Mutating an antibody against an RNase H type-1 domain

The starting design was an antibody Fv, a pair of heavy and light variable domains, set against helices and a neighbouring strand of an RNase H type-1 domain-containing protein. All structures and binding changes described here were predicted by computation, not observed in experiments.

Target sequence: MCVNTDGSVIQSQSSTSAGGVIRDDNGRFVKAFAVNLGGGSITRAELAGIEHGVKLAWAAGASKVLIQTDSTTAISLIESATQEHPHYRHIAEIRRWISRDWQVKLEHVYRETNYTADYLASLGHSLPIGLHVYELPSSTMAYWLYFDSIGVQTPRYINP

Starting design: VH: EVQLVESGAEVKKPGSSVKVSCKASGGGFSLYHWSWVRQAPGQGLEWMGRINIIVGDIRYAQKFQGRVTITADESTSTAYMELSSLRSEDTAVYYCARMPLFSIYRSKHYWGQGTTVTVSS VL: QSALTQPASVSGSLGQSVTISCTGTSSDIGDFDDVSWYQQHPGKAPNLMIYDNKPEPGVSNRFSGSKSGNTASLTISGLQAEDEADYYCSSYTRNSIWVFGGGTKLTVL

The two are predicted to dock like this:
Amino acid sequence: MCVNTDGSVIQSQSSTSAGGVIRDDNGRFVKAFAVNLGGGSITRAELAGIEHGVKLAWAAGASKVLIQTDSTTAISLIESATQEHPHYRHIAEIRRWISRDWQVKLEHVYRETNYTADYLASLGHSLPIGLHVYELPSSTMAYWLYFDSIGVQTPRYINP
Amino acid sequence: EVQLVESGAEVKKPGSSVKVSCKASGGGFSLYHWSWVRQAPGQGLEWMGRINIIVGDIRYAQKFQGRVTITADESTSTAYMELSSLRSEDTAVYYCARMPLFSIYRSKHYWGQGTTVTVSS
Amino acid sequence: QSALTQPASVSGSLGQSVTISCTGTSSDIGDFDDVSWYQQHPGKAPNLMIYDNKPEPGVSNRFSGSKSGNTASLTISGLQAEDEADYYCSSYTRNSIWVFGGGTKLTVL
């Protein structure tokens, strides 16, 4: 299975959310989620997206899971953060889920290939606090699923 | 730099046990899988087992189940492998290897220098 | 249980290319699984050369990996005398089990 995740913060509203989509080995929709976290940081949001994505992939019976995120910070934290990090308890929980009896890959993707997850993270701000799971795509979600499937990109500068 | 330093060579009699140590540098000891691999003279590489320190999960290759014990000491950053009921066919070089917990870009595997264990009467 | 099949030996002349194959089951080498290649000179520990079809840092780009179906391949171009060694494929992360091929002796003619 493949899981795309993203986090979102609206500072003017003190609102933090995350979202993601799970696809099977043929690229077909399995589930999506959005979670309203209340307040917090973008780092908390990115980690929450990964955590919920991993948990839902496990519950869906995945034996092999690819987690895709546009956050190199979240990947680096999961790889190497120590007990002194403010989000250590959250990072440790993610590591425990990764360490279950399955195969896990973590991969960076550019935001321009992660539109569905971005949409779901944005949607989370307008939902009640907590996790919301979608067994079927909405019309808007289906639009972004198609957009991600054809790989549309915009020009950008590469950061050094 | 990551360095894995194994204990010195050993000569053992059949029926005895050997315990090989692997001291790691480079930090983050508990964030990796620690595997043991052996190579008999003129033979290929043979995985023996590994420990996942985070969840306390230990896996052994079926061939060694019941004879091998893998442990780790986080306070000294040292992994251990003990093989019991030694036979002449257990004569081999024993390697420790540090494995990533999950696949990421530029995953690296690090190996110890190897420990020669000779089993003879 | 050797899970991965490699030829026992291959040979090639200086400056030429050689390819070493590694075949497993779908559970050992599938589309998801990353295959690693190790080079081992006599008396030395194995050295990781290729991970996920790419040379490790500091490894010459003369070494390349590929995967199709359940078969991985190591290709060494511009053969040099120091390339003469044993080469092992491996697959890790399948149920946290590490599987190895039987090894291939490369002879440089």

Numbering runs sequentially along each chain. Antibody residues are labelled heavy or light, and residues with neither label belong to the target.

Heavy Ile54 and Val55, in CDR-H2, lay against the target helix bearing Arg95, Arg96 and Ser99. From CDR-H3, heavy Phe102 reached a hydrophobic patch formed by Ile78, Ile98, Val104 and Leu106, while heavy Ser103 paired its backbone with the target strand at Val104 and Leu106. Light Phe32 covered the adjoining surface, and light Asp33 and Asp34 formed salt bridges with target Lys64 and Lys105, respectively. Each trial mutated the best design so far, called the reference.

Trial 1 combined heavy I104N with light R94G. The isoleucine had packed against Glu79 and Leu106, while the arginine had only grazed Gln103. The binder bearing both mutations was predicted to stick to the target better than the starting design, and it became the reference. Heavy Asn104 merely brushed Ile75, Glu79 and Leu106, light Gly94 made no lasting contact, and the salt bridge to Lys64 disappeared. These thinner contacts did not explain the gain.

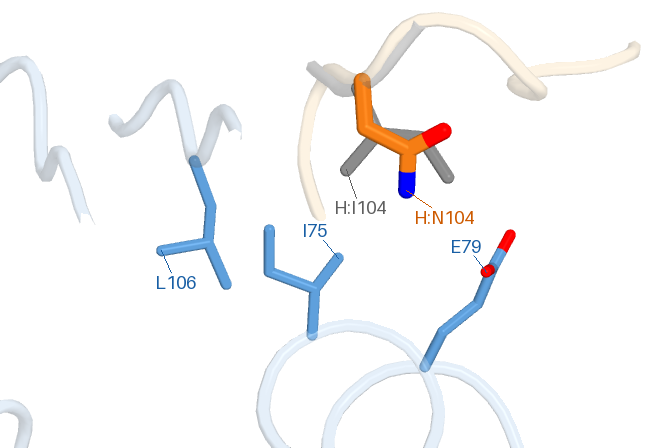
Heavy I104N, with the old side chain in gray, the new one in orange, and target Ile75, Glu79 and Leu106 in blue. These views use one predicted model apiece and draw its polar contacts as dashes; only those that persist from model to model count as bonds in the text.

Trial 2 introduced heavy N52T and light F32D. The asparagine had hydrogen-bonded to Ser99, and the phenylalanine had covered Lys64 to Leu66 and Gln103 to Lys105. In this variant, the predicted hold on the target was far weaker. No reliable binding arrangement emerged. Placing a small charged group where a broad ring had packed was plausibly costly, although the heavy mutation may also have contributed.

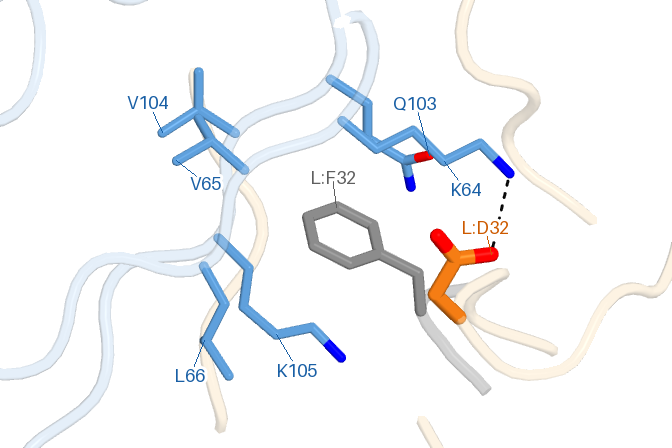
Light F32D beside target Lys64 to Leu66 and Gln103 to Lys105.

Trial 3 made heavy F102L and S103D with light D34Y and N95I. Heavy Phe102 had touched Ile78, Glu79, Ile98 and Leu106, and heavy Ser103 had bonded to the Leu106 backbone. Light Asp34 had paired with Lys105, and light Asn95 had skimmed Trp102. Next to the reference, the variant was computed to bind worse. The leucine reached only Ile98 and Leu106, and both the backbone bond and the salt bridge vanished. Those losses probably outweighed new packing by light Ile95 against Asp101 and Trp102.

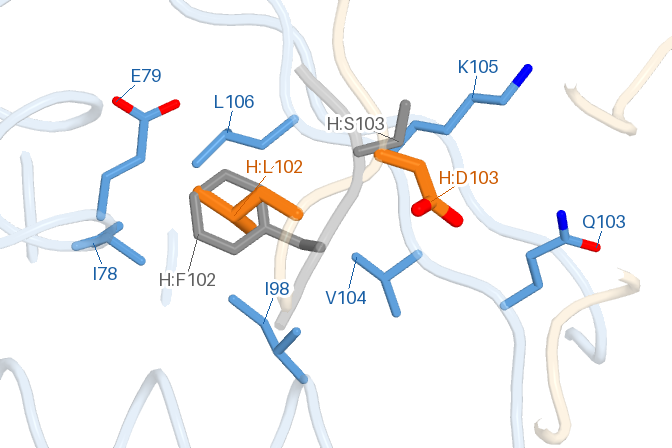
Heavy F102L and S103D near target Ile78, Glu79, Ile98, Lys105 and Leu106.

Trial 4 joined heavy V55E, L101I and F102V to light G94T. The old heavy residues had contacted Ser99, Arg95 and the hydrophobic patch, respectively, while the glycine had no regular partner. Binding of this variant was predicted to be far weaker than that of the reference. It could not be placed on the target with confidence. Valine may have been too short for the patch, but its effect was not isolated.

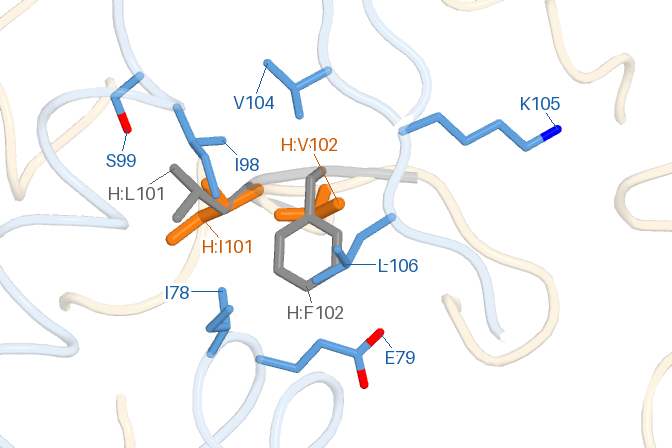
Heavy F102V and L101I near target Ile78, Ile98, Val104 and Leu106.

Trial 5 tested heavy L31Y and N104V with light F32W and T93M. Heavy Leu31 had rested on Ser80 and Arg95, and light Phe32 on the strands. Heavy Asn104 and light Thr93 had made glancing contacts around Leu106 and Gln103, respectively. Modelled binding deteriorated versus the reference. Yet heavy Tyr31 hydrogen-bonded to Tyr88, heavy Val104 packed against Ile75 and Leu106, light Met93 engaged Gln103, and light Trp32 kept much of the old footprint. The added contacts gave no clear reason for the decline.

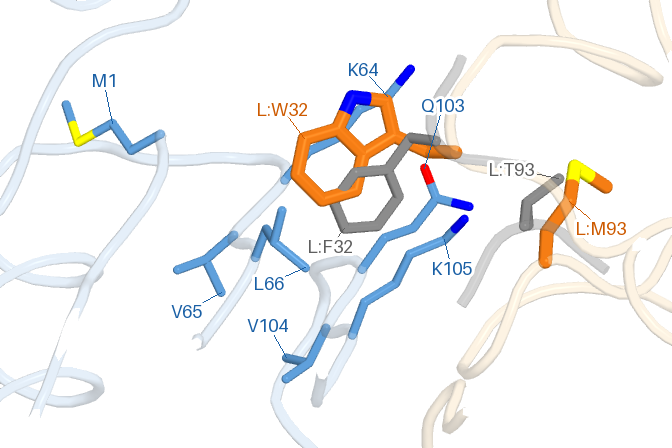
Light F32W and T93M beside target Lys64 to Leu66 and Gln103 to Lys105.

Trial 6 comprised heavy I54E, R59H and N104Y with light F32V. Heavy Ile54 had leaned on Arg95 and Arg96, heavy Arg59 had paired with Asp101, heavy Asn104 had made only faint contacts, and light Phe32 had spanned the strands. When these mutations entered the reference, predicted binding was greatly weakened. No dependable pose remained, perhaps because packing and charge pairing were disturbed at several sites at once.

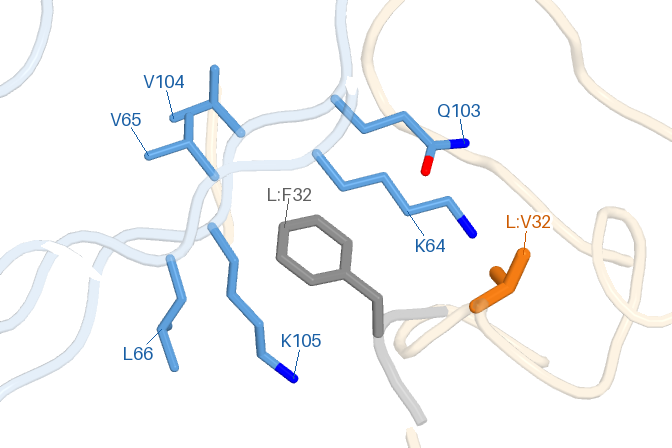
Light F32V, with the variant laid onto the earlier design's pose, near target Lys64 to Leu66 and Gln103 to Lys105.

Trial 7 paired heavy I54L with light S27T. The isoleucine had touched Arg95 and Arg96, whereas the serine had no persistent target contact. The binder bearing this pair was predicted to stick far worse than the reference. Heavy Leu54 retained Arg95 but lost Arg96, and light Thr27 remained unengaged. The heavy mutation was therefore the likelier cause: leucine branches farther from the backbone than isoleucine, and may have fitted the helix less well despite being similarly hydrophobic.

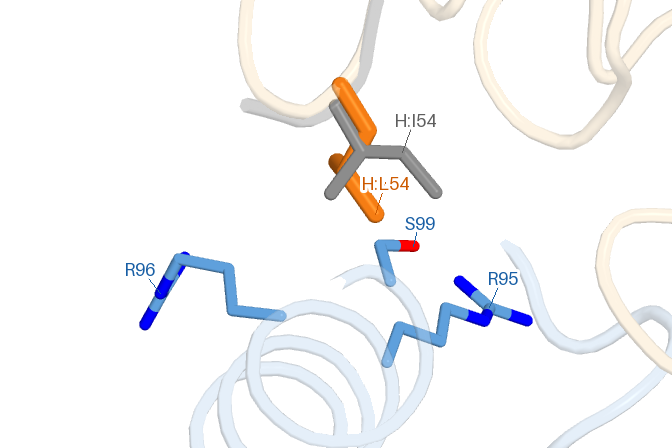
Heavy I54L against target Arg95, Arg96 and Ser99.

Trial 8 made heavy V55Y and L101Y, replacing residues that had packed against Ser99 and Arg95, respectively. In this variant, the computed hold on the target was much weaker. Its position was too uncertain to assign contacts. One or both rings may have been too bulky to sit beside the helix.

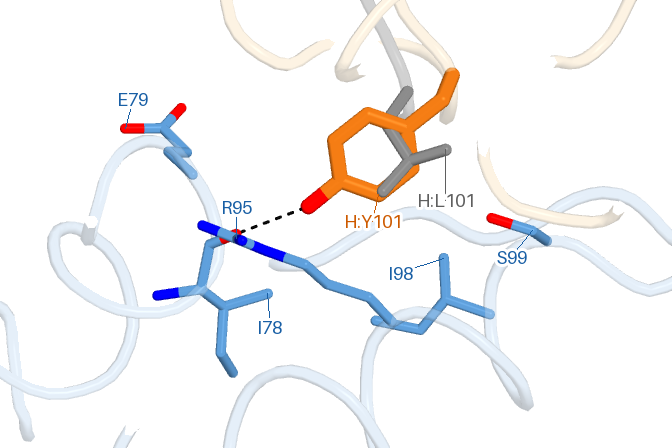
Heavy L101Y near target Glu79, Arg95, Ile98 and Ser99.

Trial 9 introduced heavy R106H and light D34N. The old residues had formed salt bridges with Glu79 and Lys105, respectively. Compared with the reference, the variant was expected to bind worse. The histidine scarcely reached Glu79, and the asparagine kept no stable contact. Losing both charge pairs was the likely reason, although light Asn95 gained packing against Gln103.

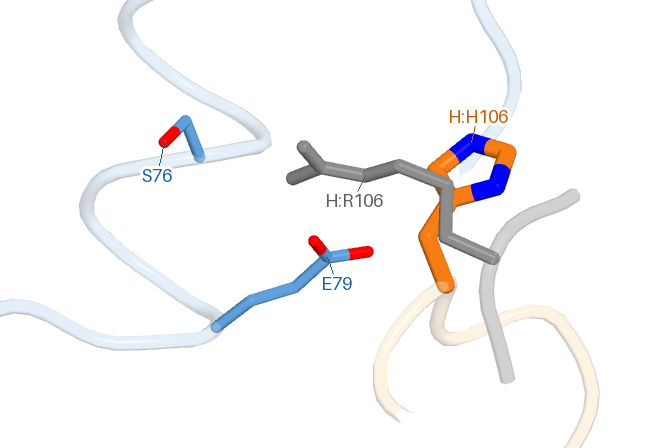
Heavy R106H beside target Ser76 and Glu79.

Trial 10 combined heavy V55T with light F32Y. The valine had rested on Ser99, and the phenylalanine had covered both strands around Leu66 and Val104. This variant's predicted binding was weaker than that of the reference. Heavy Thr55 only grazed Ser99, and light Tyr32 kept only Leu66. Heavy Asn52 also lost its bond to Ser99, and heavy Ile54 left Arg96. New salt bridges to Lys64 and Lys105 apparently could not offset the looser packing.

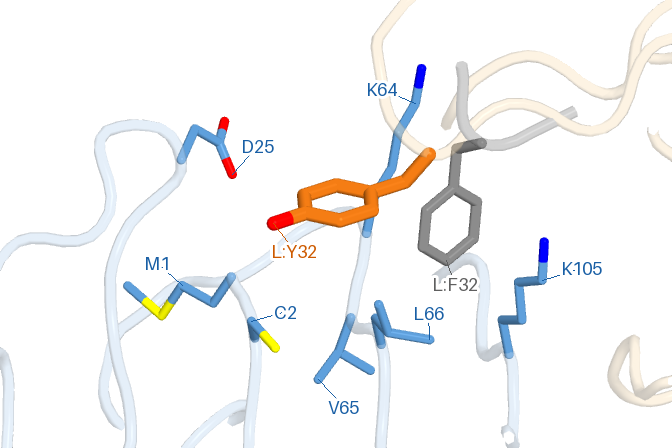
Light F32Y near target Lys64, Val65, Leu66 and Lys105.

Trial 11 made heavy G28I, V55L and P100F with light F32Y. The glycine and proline had lacked steady contacts, the valine had touched Ser99, and the phenylalanine had lain across the strands. Predicted binding improved greatly over the reference, and this variant became the new reference.

The antibody shifted on the target. Heavy Leu55 now spanned Arg96, Ser99 and Arg100, heavy Ile28 met Ser80, heavy Phe100 brushed Glu79, and light Tyr32 lay against Ser63 and Gln103. Target Ser99 gained hydrogen bonds from heavy His33 and Asn52, while heavy Ser103 gave up its backbone pairing with Leu106 and paired with Val104. A fuller grip on the helix plausibly drove the gain, though no single mutation could be credited. Light F32Y had now appeared in both a loss and a gain, with different contacts in each.

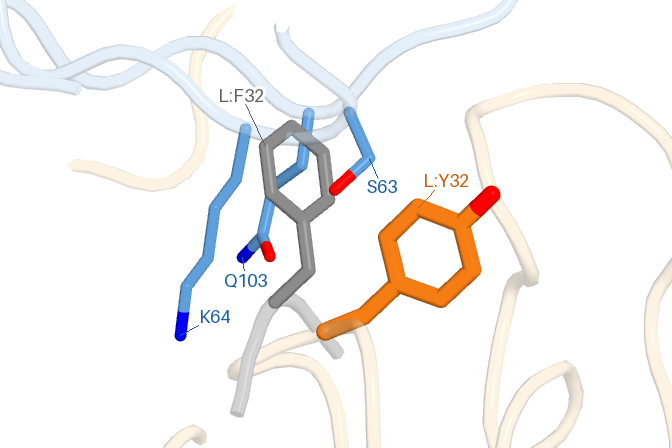
Light F32Y, with the old binder laid onto the new pose, beside target Ser63, Lys64 and Gln103.

Trial 12 tested heavy I54Y and L55T. Together, the old side chains had covered Arg95, Arg96, Ser99 and Arg100. When the pair was introduced into the reference, computed binding was sharply weakened. No trustworthy pose was found. A bulky ring beside a short polar residue probably matched the helix less well than the aliphatic pair had.

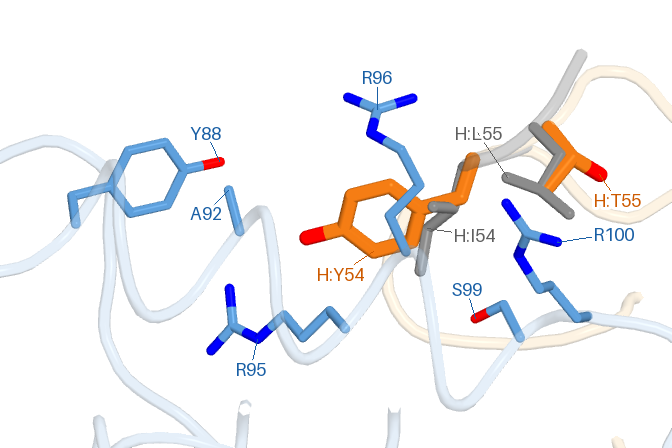
Heavy I54Y and L55T near target Arg95, Arg96, Ser99 and Arg100.

Trial 13 joined heavy F102L and S103K to light Y51G and D52E. Heavy Phe102 had occupied the hydrophobic patch, and heavy Ser103 had hydrogen-bonded to Gln103 and Val104. Light Tyr51, in the framework, had skimmed Gln103, and light Asp52 had paired with Lys105. Next to the reference, the variant was predicted to bind worse. The glutamate preserved that salt bridge, but the leucine again missed Ile78 and Glu79, and the new lysine kept only the backbone pairing among the serine's hydrogen bonds. Light Asp33 also released Lys64 and Gln103. Any of these losses could have contributed.

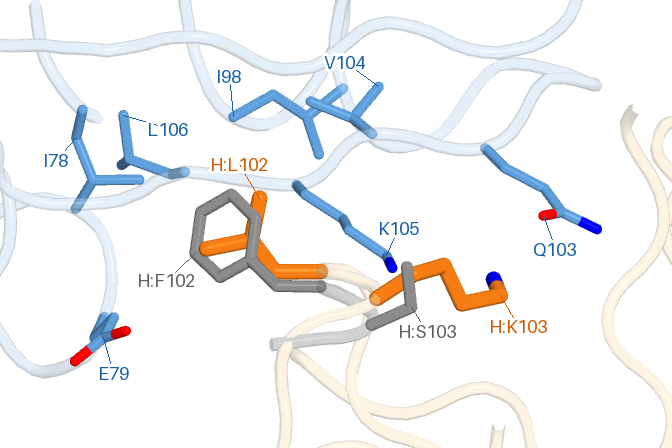
Heavy F102L and S103K near target Ile78, Glu79, Ile98 and Gln103 to Leu106.

Trial 14 comprised heavy R106N and light D34H, D52V and G94V. Heavy Arg106 and light Asp34 had only brushed Glu79 and Gln103, respectively. Light Asp52 had paired with Lys105, and light Gly94, in the shifted pose, had bonded backbone to backbone with Trp102. Modelled binding of this variant was far weaker than that of the reference. No convincing arrangement emerged, so a lost salt bridge or crowding near Trp102 remained only possible explanations.

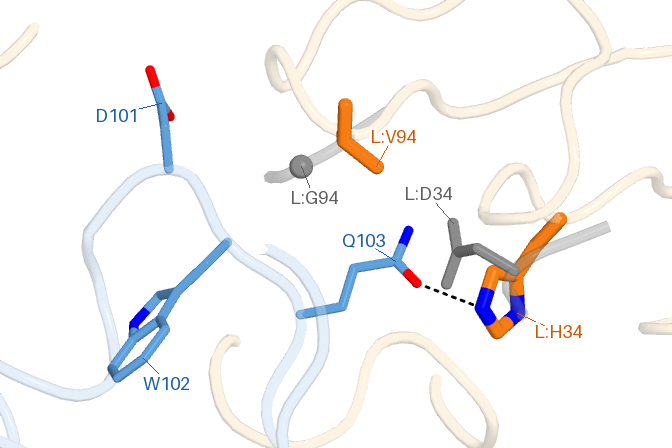
Light G94V and D34H beside target Asp101, Trp102 and Gln103.

Trial 15 paired heavy S103M with light G94H. The serine had hydrogen-bonded to Gln103 and Val104, and the glycine to Trp102. Predicted binding deteriorated greatly versus the reference. Both new residues kept their backbone pairings, but the serine's other hydrogen bonds disappeared, as did bonds from heavy His33 and Asn52 to target Ser99. Heavy Leu55 also left Arg96. The larger side chains may have nudged the antibody away from the helix.

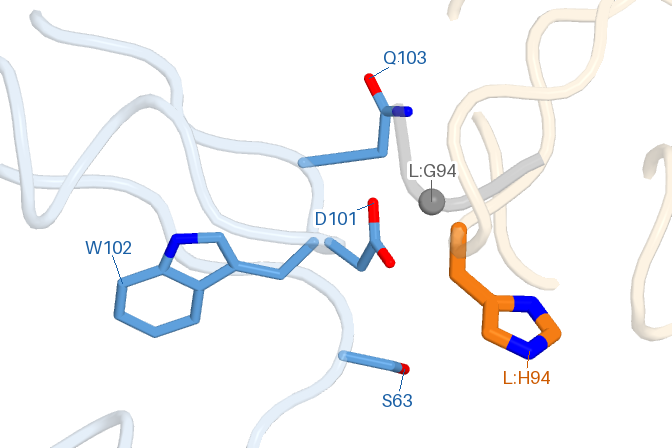
Light G94H near target Ser63, Asp101, Trp102 and Gln103.

Trial 16 made heavy S103E and light D52Q. The serine had bonded to Gln103 and Val104, and the aspartate had formed a salt bridge with Lys105. With these mutations in the reference, predicted binding was severely weakened. Heavy Glu103 packed along the strand but kept only its backbone hydrogen bond, light Gln52 made no lasting contact, and heavy Phe102 lost Val104. Removing the serine hydroxyl, the charge pair or both probably accounted for the decline.

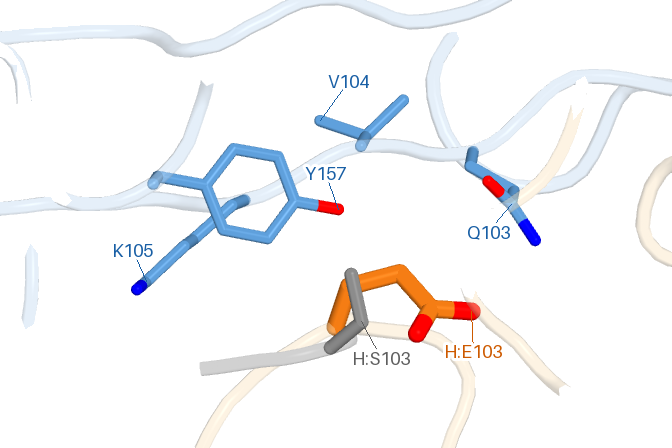
Heavy S103E beside target Gln103, Val104, Lys105 and Tyr157.

The best design overall came from trial 11. It carried heavy G28I, V55L, P100F and I104N with light F32Y and R94G. Its interface was modelled with confidence, and it was predicted to bind far better than the start.

Final design: VH: EVQLVESGAEVKKPGSSVKVSCKASGGIFSLYHWSWVRQAPGQGLEWMGRINIILGDIRYAQKFQGRVTITADESTSTAYMELSSLRSEDTAVYYCARMFLFSNYRSKHYWGQGTTVTVSS VL: QSALTQPASVSGSLGQSVTISCTGTSSDIGDYDDVSWYQQHPGKAPNLMIYDNKPEPGVSNRFSGSKSGNTASLTISGLQAEDEADYYCSSYTGNSIWVFGGGTKLTVL

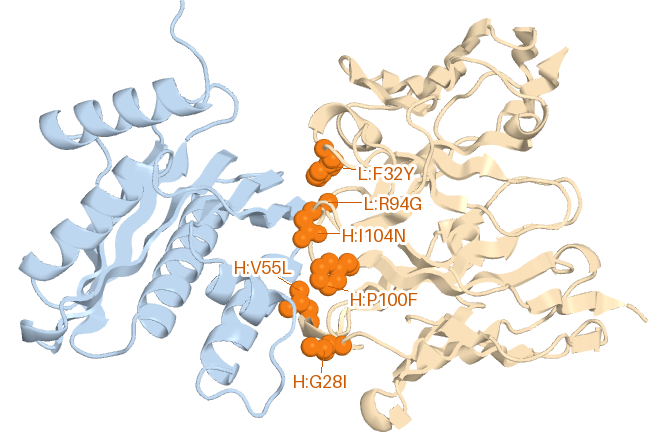
The whole final complex, with the target in pale blue, the binder in pale orange and the side chains that differ from the start as orange spheres.

The predictions favored a closely fitted aliphatic pair, heavy Ile54 and Leu55, against target Arg95 to Arg100, with polar heavy His33 and Asn52 bonding to target Ser99. They favored the aromatic heavy Phe102 in the hydrophobic patch, and small residues, heavy Ser103 and light Gly94, where the antibody paired with the target backbone. Light Tyr32 supplied a ring beside Ser63 and Gln103. Complementary charges completed the site, with light Asp33 and Asp52 facing the target lysines and heavy Arg59 facing Asp101.

Because mutations came in groups, these preferences remained inferences. The predictions argued against replacing heavy Ile54 even with leucine, putting polar or aromatic residues at heavy position 55, shrinking heavy Phe102, enlarging heavy Ser103 or light Gly94, and removing the acidic partners of Lys105.